The target is a DUF386 domain-containing protein from Gammaproteobacteria, and the sequence shown may be just one domain of it. Its site is a surface of β-strands and neighbouring loops, where small hydrophobic patches lie among charged and polar side chains.

Target sequence: MLYANINHLGAQVPYIHASFQQWIKEAVQIASAAEPGKYQLAQQDVFVVVAEATTEPQQQRQAEIHKNYIDVQILLSGKERLGYGLYPPTEYAELDALENDVVLFDSVSDEQFIDLNAGDFVIFYPNEPHRPLCASDEICAVKKAIVKIPRALCK

The starting binder is an antibody Fv: VH: EVQLVESGGGLIQPGGSLRLSCSASEFDIDDYYMTWVRQAPGKGLEWVSIILSGGRTYYADSVKGRFSISRDDSRNTLYLQMNSLRAEDTAVYYCARGPIDDSSLSYPGPLDIWGQGTMVTVSS VL: QSALTQPPSASGSPGQSVTISCTGTRSDVEEGRPVSWYQQHPGKAPKLIISEISIRPSGVPARFSGSKSGNRASLTVSGLQTEDEADYYCSSRGNGPYTLVFGTGTKVTVL

Computed backbone of the complex, before any changes:
């Protein structure tokens, strides 16, 4: 899990996989002018989901994990709180695969929360629990870009 | 024009089967939550079923075990297979498009595009 | 098993305002769930008019506005016009992921 801001990529995250900076920049360029939708990046199998949504109280939100994809959760406008943890639920931790590469659940061990402002992003690696679209103070409309990166491209 | 068109409705006897089709134009159904909603004559809207881009499906309790939602991405067409039909299944059936299918967006509404509906009458 | 309750009817004269409530009948249909609103003219398909709580889709007149307070969502039609005579449904997330529930519906009559 890595928390950063799109305006400081080169200074803040010089040691992440080199392609992440390029993919994040490309995704933000696409999303800045796009309607909600799913858009292919130049790299085959990397895509961005551009979404408009409303945050909810965190008790109304479920957490999730992926096995084969890395999620880059980029907040473009509004305010969003993200829940996160280090360990998936035990029943999912040893699975090799998930149907549709996702499982939803309510409880995250030792869950922590981070409040995003526009331009902030978080990278969630496979098996890392995350609870998106939580309200920080009040329910808020947001625009997000979610970059989906196959883990196979990063090894 | 972004559009959904249903077909396959008709008159059927109780216990019969029917397959509804919904053709989509100018968007790919595999990118969105796709939903069936029905409306009995003079009644309100009732959610029936949803299919996700990865093929996972969910059903209202009233149709679970009898109805099956599916799609053919190559034909850009959504289907509803209805088995063991009952009089209470008599309704106009709408297909509808929900938001972009992403796991973080687990609310399948709002439904921004609707077809004009196809009528299913279950009567002896 | 959530249900959304709406008044069965509402009416107003042209130019007036009409407000329709949408209320959960159980505590588990709560504050913070997204609420959408649909308009349906007789013999026609429903049309989305409020996408989430107060957001209007492109092309929906500004006289349609949505709000929410506690477990109650409201749709207000200000400056009522004869074409606003229709059935109106609220909708929200149901009790599971990927499920929907619709309100009981409200028939708006323009006098």
């Amino acid at each position: 899990m890595l928390y950063a801001n799109i305006n400081h990529l080169g200074a803040q995250v010089p040691y992440i996989h080199a392609s992440f900076q390029q993919w994040i920049k490309e995704a933000v360029q696409i999303a800045s002018a796009a309607e909600p939708g799913k858009y292919q990046l130049a790299q085959q199998d990397v895509f961005v989901v551009v979404a408009e949504a409303t945050t909810e109280p965190q008790q109304q939100r479920q957490a999730e994990i992926h096995k084969n994809y890395i999620d880059v959760q980029i907040l473009l406008s509004g305010k969003e709180r993200l829940g996160y943890g280090l360990y998936p639920p035990t029943e999912y931790a040893e699975l090799d695969a998930l149907e549709n590469d996702v499982v939803l659940f309510d409880s995250v061990s030792d869950e922590q929360f981070i409040d995003l402002n526009a331009g902030d992003f978080v990278i969630f690696y496979p098996n890392e629990p995350h609870r998106p679209l939580c309200a920080s103070d009040e329910i808020c409309a947001v625009k997000k870009a979610i970059v989906k990166i196959p883990r196979a491209l990063c090894k | 024009e972004v559009q959904l068109v249903e077909s396959g409705g008709g008159l059927i006897q109780p216990g019969g089967s029917l397959r509804l089709s919904c053709s989509a134009s100018e968007f790919d159904i595999d990118d969105y939550y796709m939903t069936w909603v029905r409306q009995a004559p003079g009644k309100g809207l009732e959610w029936v079923s949803i299919i996700l881009s990865g093929g996972r499906t969910y059903y209202a309790d009233s149709v679970k075990g009898r109805f099956s939602i599916s799609r053919d991405d190559s034909r850009n067409t959504l289907y509803l297979q209805m088995n063991s039909l009952r009089a209470e299944d008599t309704a106009v059936y709408y297909c509808a498009r929900g938001p972009i299918d992403d796991s973080s967006l687990s609310y399948p509404g709002p439904l921004d595009i609707w077809g004009q509906g196809t009528m299913v009458t279950v009567s002896s | 098993q959530s249900a959304l309750t709406q008044p069965p009817s509402a009416s107003g004269s042209p130019g007036q305002s009409v407000t329709i409530s949408c209320t959960g009948t159980r505590s588990d249909v709560e504050e913070g769930r997204p609420v959408s609103w649909y308009q349906q003219h007789p013999g026609k398909a429903p049309k989305l008019i409020i996408s989430e709580i107060s957001i209007r889709p492109s092309g929906v007149p500004a006289r349609f506005s949505g709000s929410k307070s506690g477990n109650r969502a409201s749709l207000t039609v200000s400056g009522l016009q004869t074409e606003d005579e229709a059935d109106y449904y609220c909708s929200s997330r149901g009790n599971g992921p990927y499920t929907l529930v619709f309100g009981t519906g409200t028939k708006v009559t323009v006098l």

All structures and binding outcomes here come from computation, and none has been measured. Heavy-chain residues carry the prefix H:, light-chain residues carry L:, and target residues have no prefix. Numbering runs sequentially along each chain.

In the starting model, CDR-H3 lies across the strands, with H:I100 against G37 and V49 and H:D102 in a salt bridge with K148. The light chain meets T54, E56, Q60 and L104. Each round alters the best design so far, the incumbent, and is judged against it.

## Round 1: L:R93

L:R93→K, in CDR-L3, makes computed binding go down. The arginine forms a salt bridge with E56 and hydrogen bonds to both the backbone and side chain of Q60. Lysine keeps the bridge and the backbone bond, but loses the side-chain bond and puts its charge near R61. Repulsion from R61 may contribute, so even a swap that conserves charge can be costly. The starting design remains the incumbent.

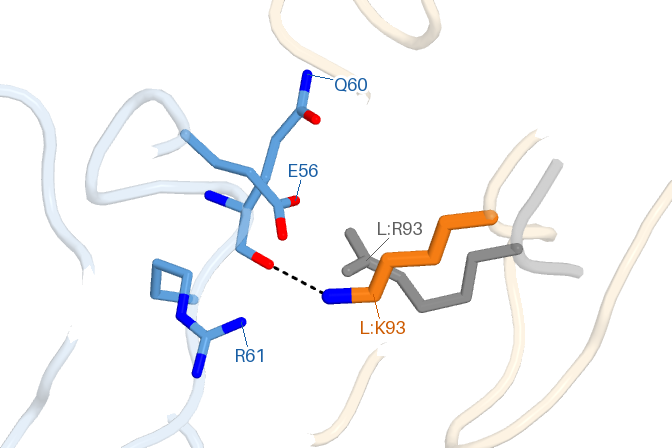
L:R93→K beside E56, Q60 and R61, with the old side chain in gray, the new one in orange and target residues in blue. In every panel, a dashed line is a polar contact in that particular model; some don't hold up in repeat predictions, and the text doesn't count them.

## Round 2: L:R33

With L:R33→F in CDR-L1, predicted affinity falls sharply. Arginine donates a hydrogen bond to Q60, which a phenyl ring cannot do. The variant has no reliably modelled pose, so blaming that bond is an inference from the old structure. Arginine stays.

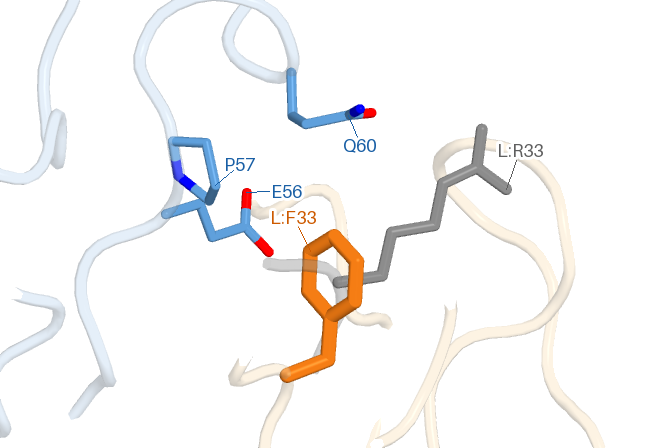
L:R33→F near E56, P57 and Q60.

## Round 3: H:L52 and H:I100

H:L52→A + H:I100→V is predicted to be beneficial. Position H:52, in CDR-H2, makes no lasting target contact as either residue. In CDR-H3, valine keeps isoleucine's packing against G37 and V49 and adds K38, while neighbouring H:D101 gains a backbone hydrogen bond to K38.

Valine is β-branched like isoleucine but one carbon smaller, which may let the loop settle closer to the strand. Neither change is tested alone, so the credit belongs to the pair. Both enter the new incumbent.

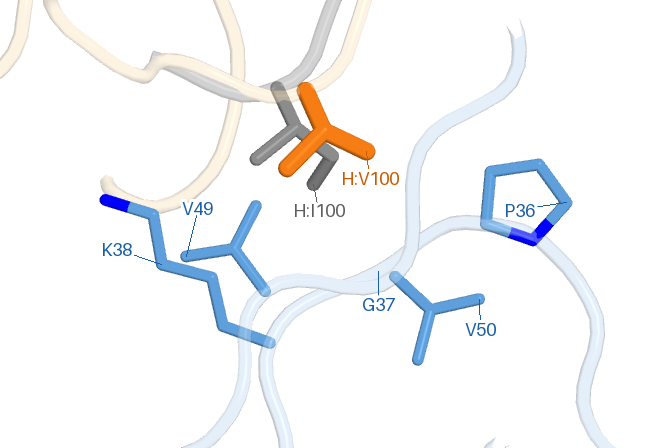
H:I100→V with G37, K38, V49 and their neighbours.

## Round 4: H:S106

The CDR-H3 change H:S106→I is predicted to destabilize the complex severely. In the incumbent, serine hydrogen bonds to R61. Isoleucine has no hydroxyl and brings branched, nonpolar bulk to a polar spot. Either could matter, but the variant cannot be placed on the target with confidence. The change is dropped.

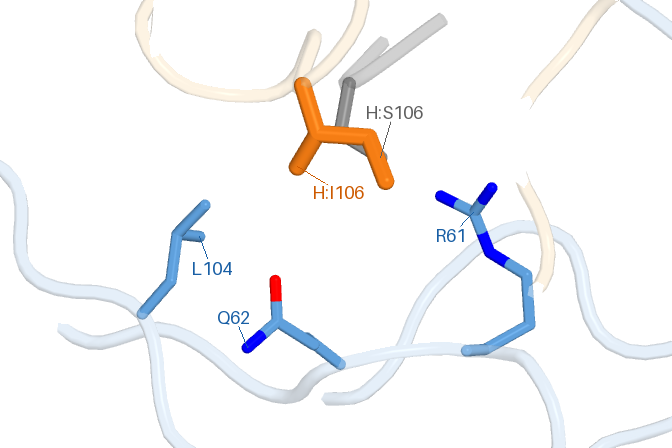
H:S106→I alongside R61, Q62 and L104.

## Round 5: L:R33 again

Computed binding goes down steeply with L:R33→N. Asparagine can form hydrogen bonds, but it is uncharged and may be too short to reach Q60. No dependable pose emerges to check this. Together with the phenylalanine result, it suggests that this CDR-L1 position needs arginine's length, its charge or both. The incumbent stands.

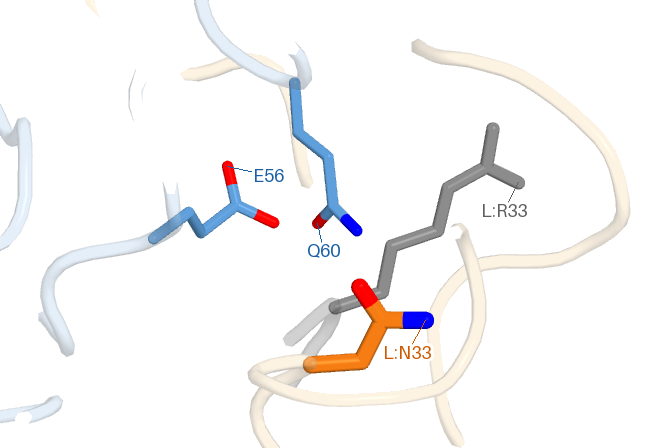
L:R33→N near E56 and Q60.

## Round 6: H:V100 and L:S27

H:V100→W + L:S27→R brings a large fall in predicted affinity. Tryptophan still rests against K38 and V49 but leaves G37. In CDR-L1, serine only grazes Q60, and arginine finds no steady partner. Elsewhere, K38 loses its packing with H:D31 and its backbone bond with H:D101, and L:P34 comes away from E56.

The large indole ring may push CDR-H3 out of position, although the light-chain change could share the blame. Neither is kept.

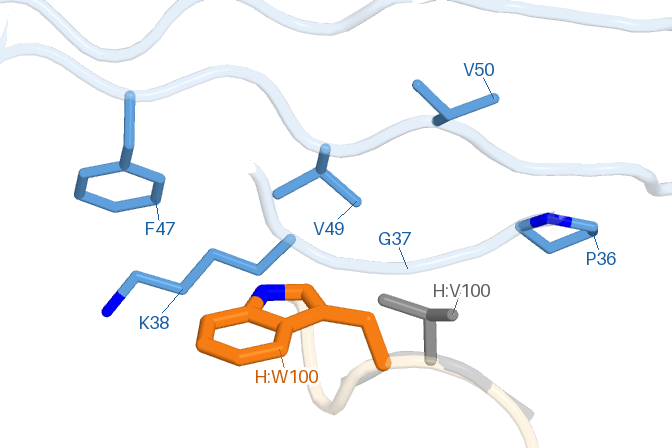
H:V100→W among G37, K38, F47 and V49.

## Round 7: H:S103 and L:P34

The pair H:S103→K + L:P34→Q is predicted to be strongly deleterious. The CDR-H3 serine hydrogen bonds to E64 and sits against V102, while the CDR-L1 proline touches T54 and E56. Lysine might seem a natural partner for E64, but a space that suits serine may not hold so long a side chain. The modelled pose is too uncertain to test that idea, and the two effects cannot be separated. Both changes are discarded.

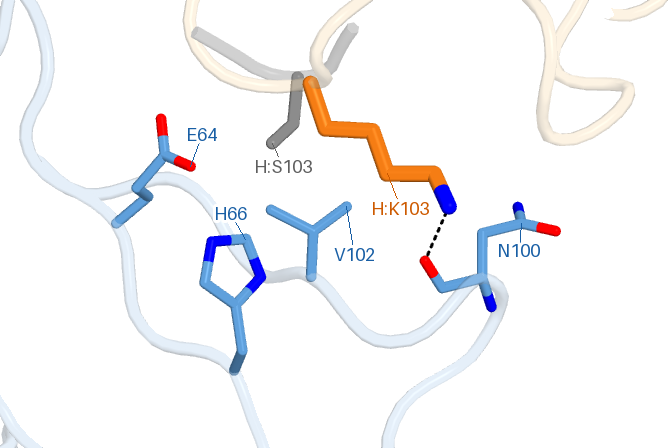
H:S103→K with E64, H66, N100 and V102.

## Round 8: H:G54

H:G54→M, in CDR-H2, is predicted to be neutral. Glycine only brushes N100, whereas methionine lies against it and makes a backbone hydrogen bond. H:R56 also gains a bond to the backbone of V102. The added contacts do not explain the flat result, though the cost of ordering a flexible side chain may offset them. The incumbent keeps glycine.

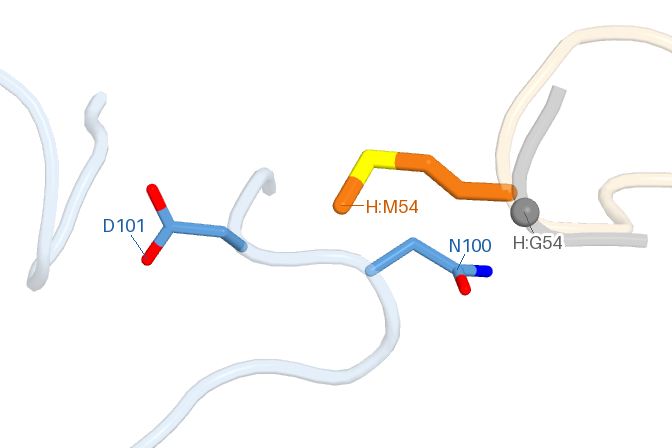
H:G54→M beside the target's N100 and D101.

## Round 9: H:S53 and H:L105

Predicted affinity falls a long way with H:S53→R + H:L105→M. Both original residues make only glancing contact: the CDR-H2 serine with K38 and N100, and the CDR-H3 leucine with A51, A53 and L133. Arginine could be repelled by K38, and methionine could fit the hydrophobic patch differently. Without a trustworthy pose, the cause stays open. The pair is set aside.

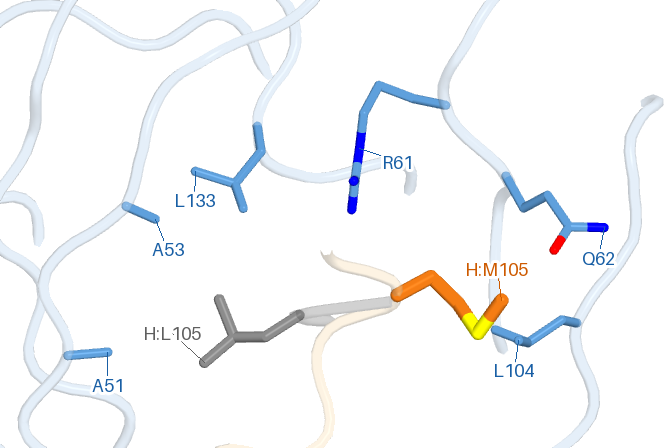
H:L105→M, laid onto the incumbent's pose, near A51, A53, R61 and L133.

## Round 10: L:R93 again

L:R93→I leaves computed binding about level. Isoleucine gives up the salt bridge to E56 and the hydrogen bonds to Q60, with no stable contact in return. L:P34 also loses its packing with E56, as does L:E52 with A53, and H:D102 comes near the like-charged E64.

The contacts do not account for this tolerance. It does suggest that lysine's trouble in round 1 lies more in a misplaced charge than in a missing bond. Arginine is retained.

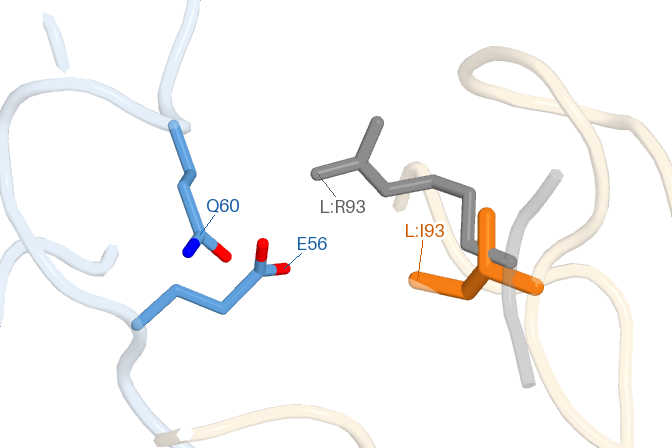
L:R93→I next to E56 and Q60.

## Round 11: L:P34

With L:P34→A, predicted affinity rises. Proline touches T54 and E56, while alanine touches only T54, so no new contact explains the gain. Proline's ring restricts the backbone, and removing it may let CDR-L1 sit more comfortably while a methyl group preserves the contact with T54. This variant becomes the incumbent.

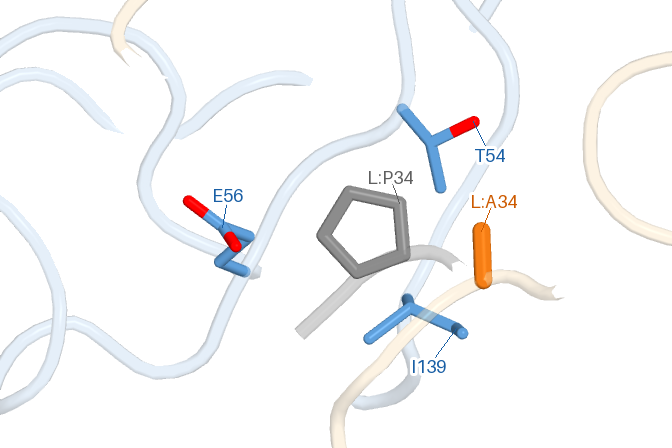
L:P34→A with T54, E56 and I139.

## Round 12: H:L105

H:L105→F is predicted to destabilize the complex. Leucine lightly touches A51, A53, R61 and L133. Phenylalanine packs more fully against A51, A53 and L133 and reaches I146, and H:S104 gains a hydrogen bond to Q73. These contacts would suggest the opposite outcome, so perhaps housing the rigid ring strains CDR-H3. Leucine stays.

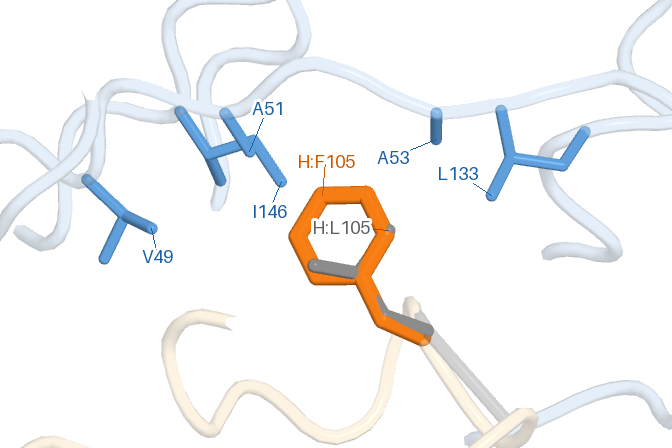
H:L105→F among V49, A51, A53, L133 and I146.

## Round 13: H:D102 and L:A34

H:D102→L + L:A34→S sends computed binding far down. In CDR-H3, leucine trades the salt bridge with K148 for nonpolar contact with V49 and I146. The light-chain serine stays against T54 and adds a hydrogen bond to it.

The wider interface shifts too. H:D31 gains a salt bridge with K38, and L:I55 meets the target's E52 and A141. Meanwhile, the bonds from H:D101 to K38 and from H:S106 to R61 disappear, and L:Y98 leaves L104. Depriving K148 of its partner is a plausible cause, but it is not isolated here. Neither change is carried forward.

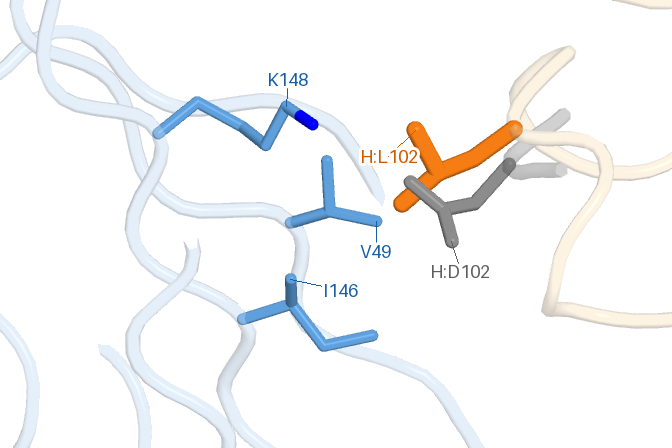
H:D102→L near V49, I146 and K148.

## Round 14: H:D28 and H:D112

Predicted affinity holds roughly steady with H:D28→N + H:D112→S. These positions, in CDR-H1 and CDR-H3, have no persistent target contact before or after. Their negative charges appear to matter little to binding, probably because nothing on the target pairs with them. The incumbent is unchanged.

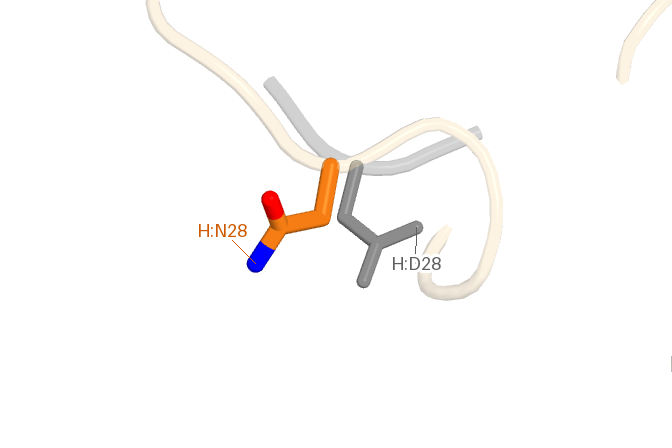
H:D28→N, with no target residue close enough to be drawn.

## Round 15: H:D101 and H:S103

Within CDR-H3, H:D101→E + H:S103→K is predicted to be highly deleterious. The incumbent uses these positions for the backbone bond to K38 and the contacts with E64 and V102, and the variant yields no convincing pose. Both variants carrying H:S103→K fare badly, which casts suspicion on lysine, although it always comes with another change. The pair is rejected.

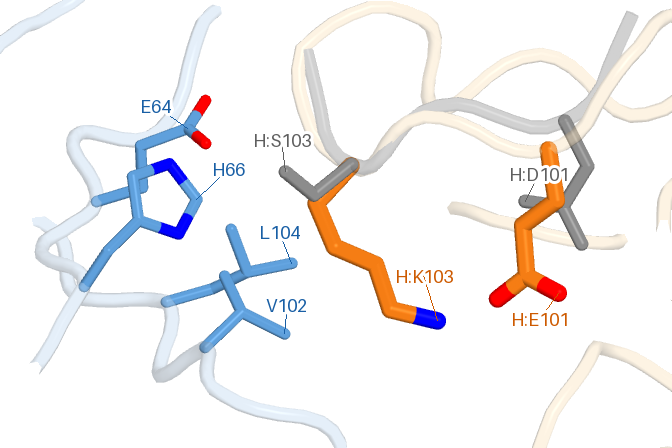
H:D101→E + H:S103→K with E64, H66, V102 and L104.

## The resulting design

The best design is the incumbent from round 11, which carries H:L52→A + H:I100→V + L:P34→A. Its computed binding is far above that of the start, and its interface is predicted with moderate confidence.

Final sequence: VH: EVQLVESGGGLIQPGGSLRLSCSASEFDIDDYYMTWVRQAPGKGLEWVSIIASGGRTYYADSVKGRFSISRDDSRNTLYLQMNSLRAEDTAVYYCARGPVDDSSLSYPGPLDIWGQGTMVTVSS VL: QSALTQPPSASGSPGQSVTISCTGTRSDVEEGRAVSWYQQHPGKAPKLIISEISIRPSGVPARFSGSKSGNRASLTVSGLQTEDEADYYCSSRGNGPYTLVFGTGTKVTVL

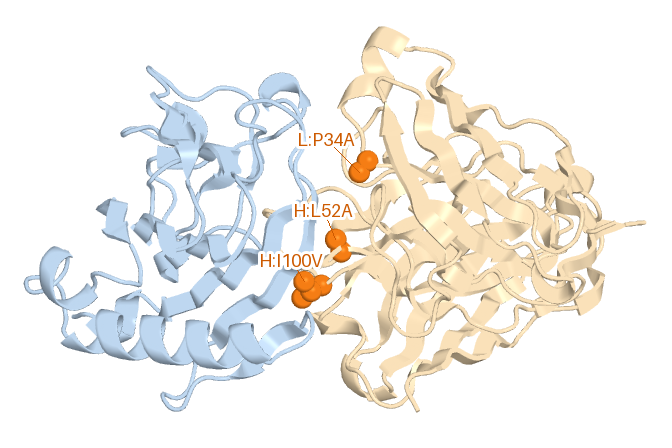
The whole final complex, with the target in pale blue, the binder in pale orange and the side chains that differ from the start as orange spheres.

## What this target wants

The predictions favor an interface built on CDR-H3, with compact side chains and well-placed polar groups. Valine at H:100 covers G37, K38, V49 and A51, beside the backbone bond from H:D101 to K38. An acid at H:102 pairs with K148. Serines suit the polar stretch that follows, where H:S103 bonds to E64 and both H:S104 and H:S106 bond to R61. At H:105, leucine is preferred to phenylalanine.

On the light chain, the models favor arginine at L:33, near Q60, and alanine at L:34, against T54. L:E52 bonds to T54, L:I53 meets I139 and L:Y98 meets L104, though no round tests them. L:R93 pairs with E56, yet that position accepts isoleucine better than lysine.

The predictions argue against phenylalanine or asparagine at L:33 and isoleucine at H:106. On the weaker evidence of paired changes, they also discourage tryptophan at H:100, lysine at H:103 and loss of the acid at H:102. Adding bulk to gain contacts brings no computed benefit in these rounds, whereas every retained change makes a side chain smaller.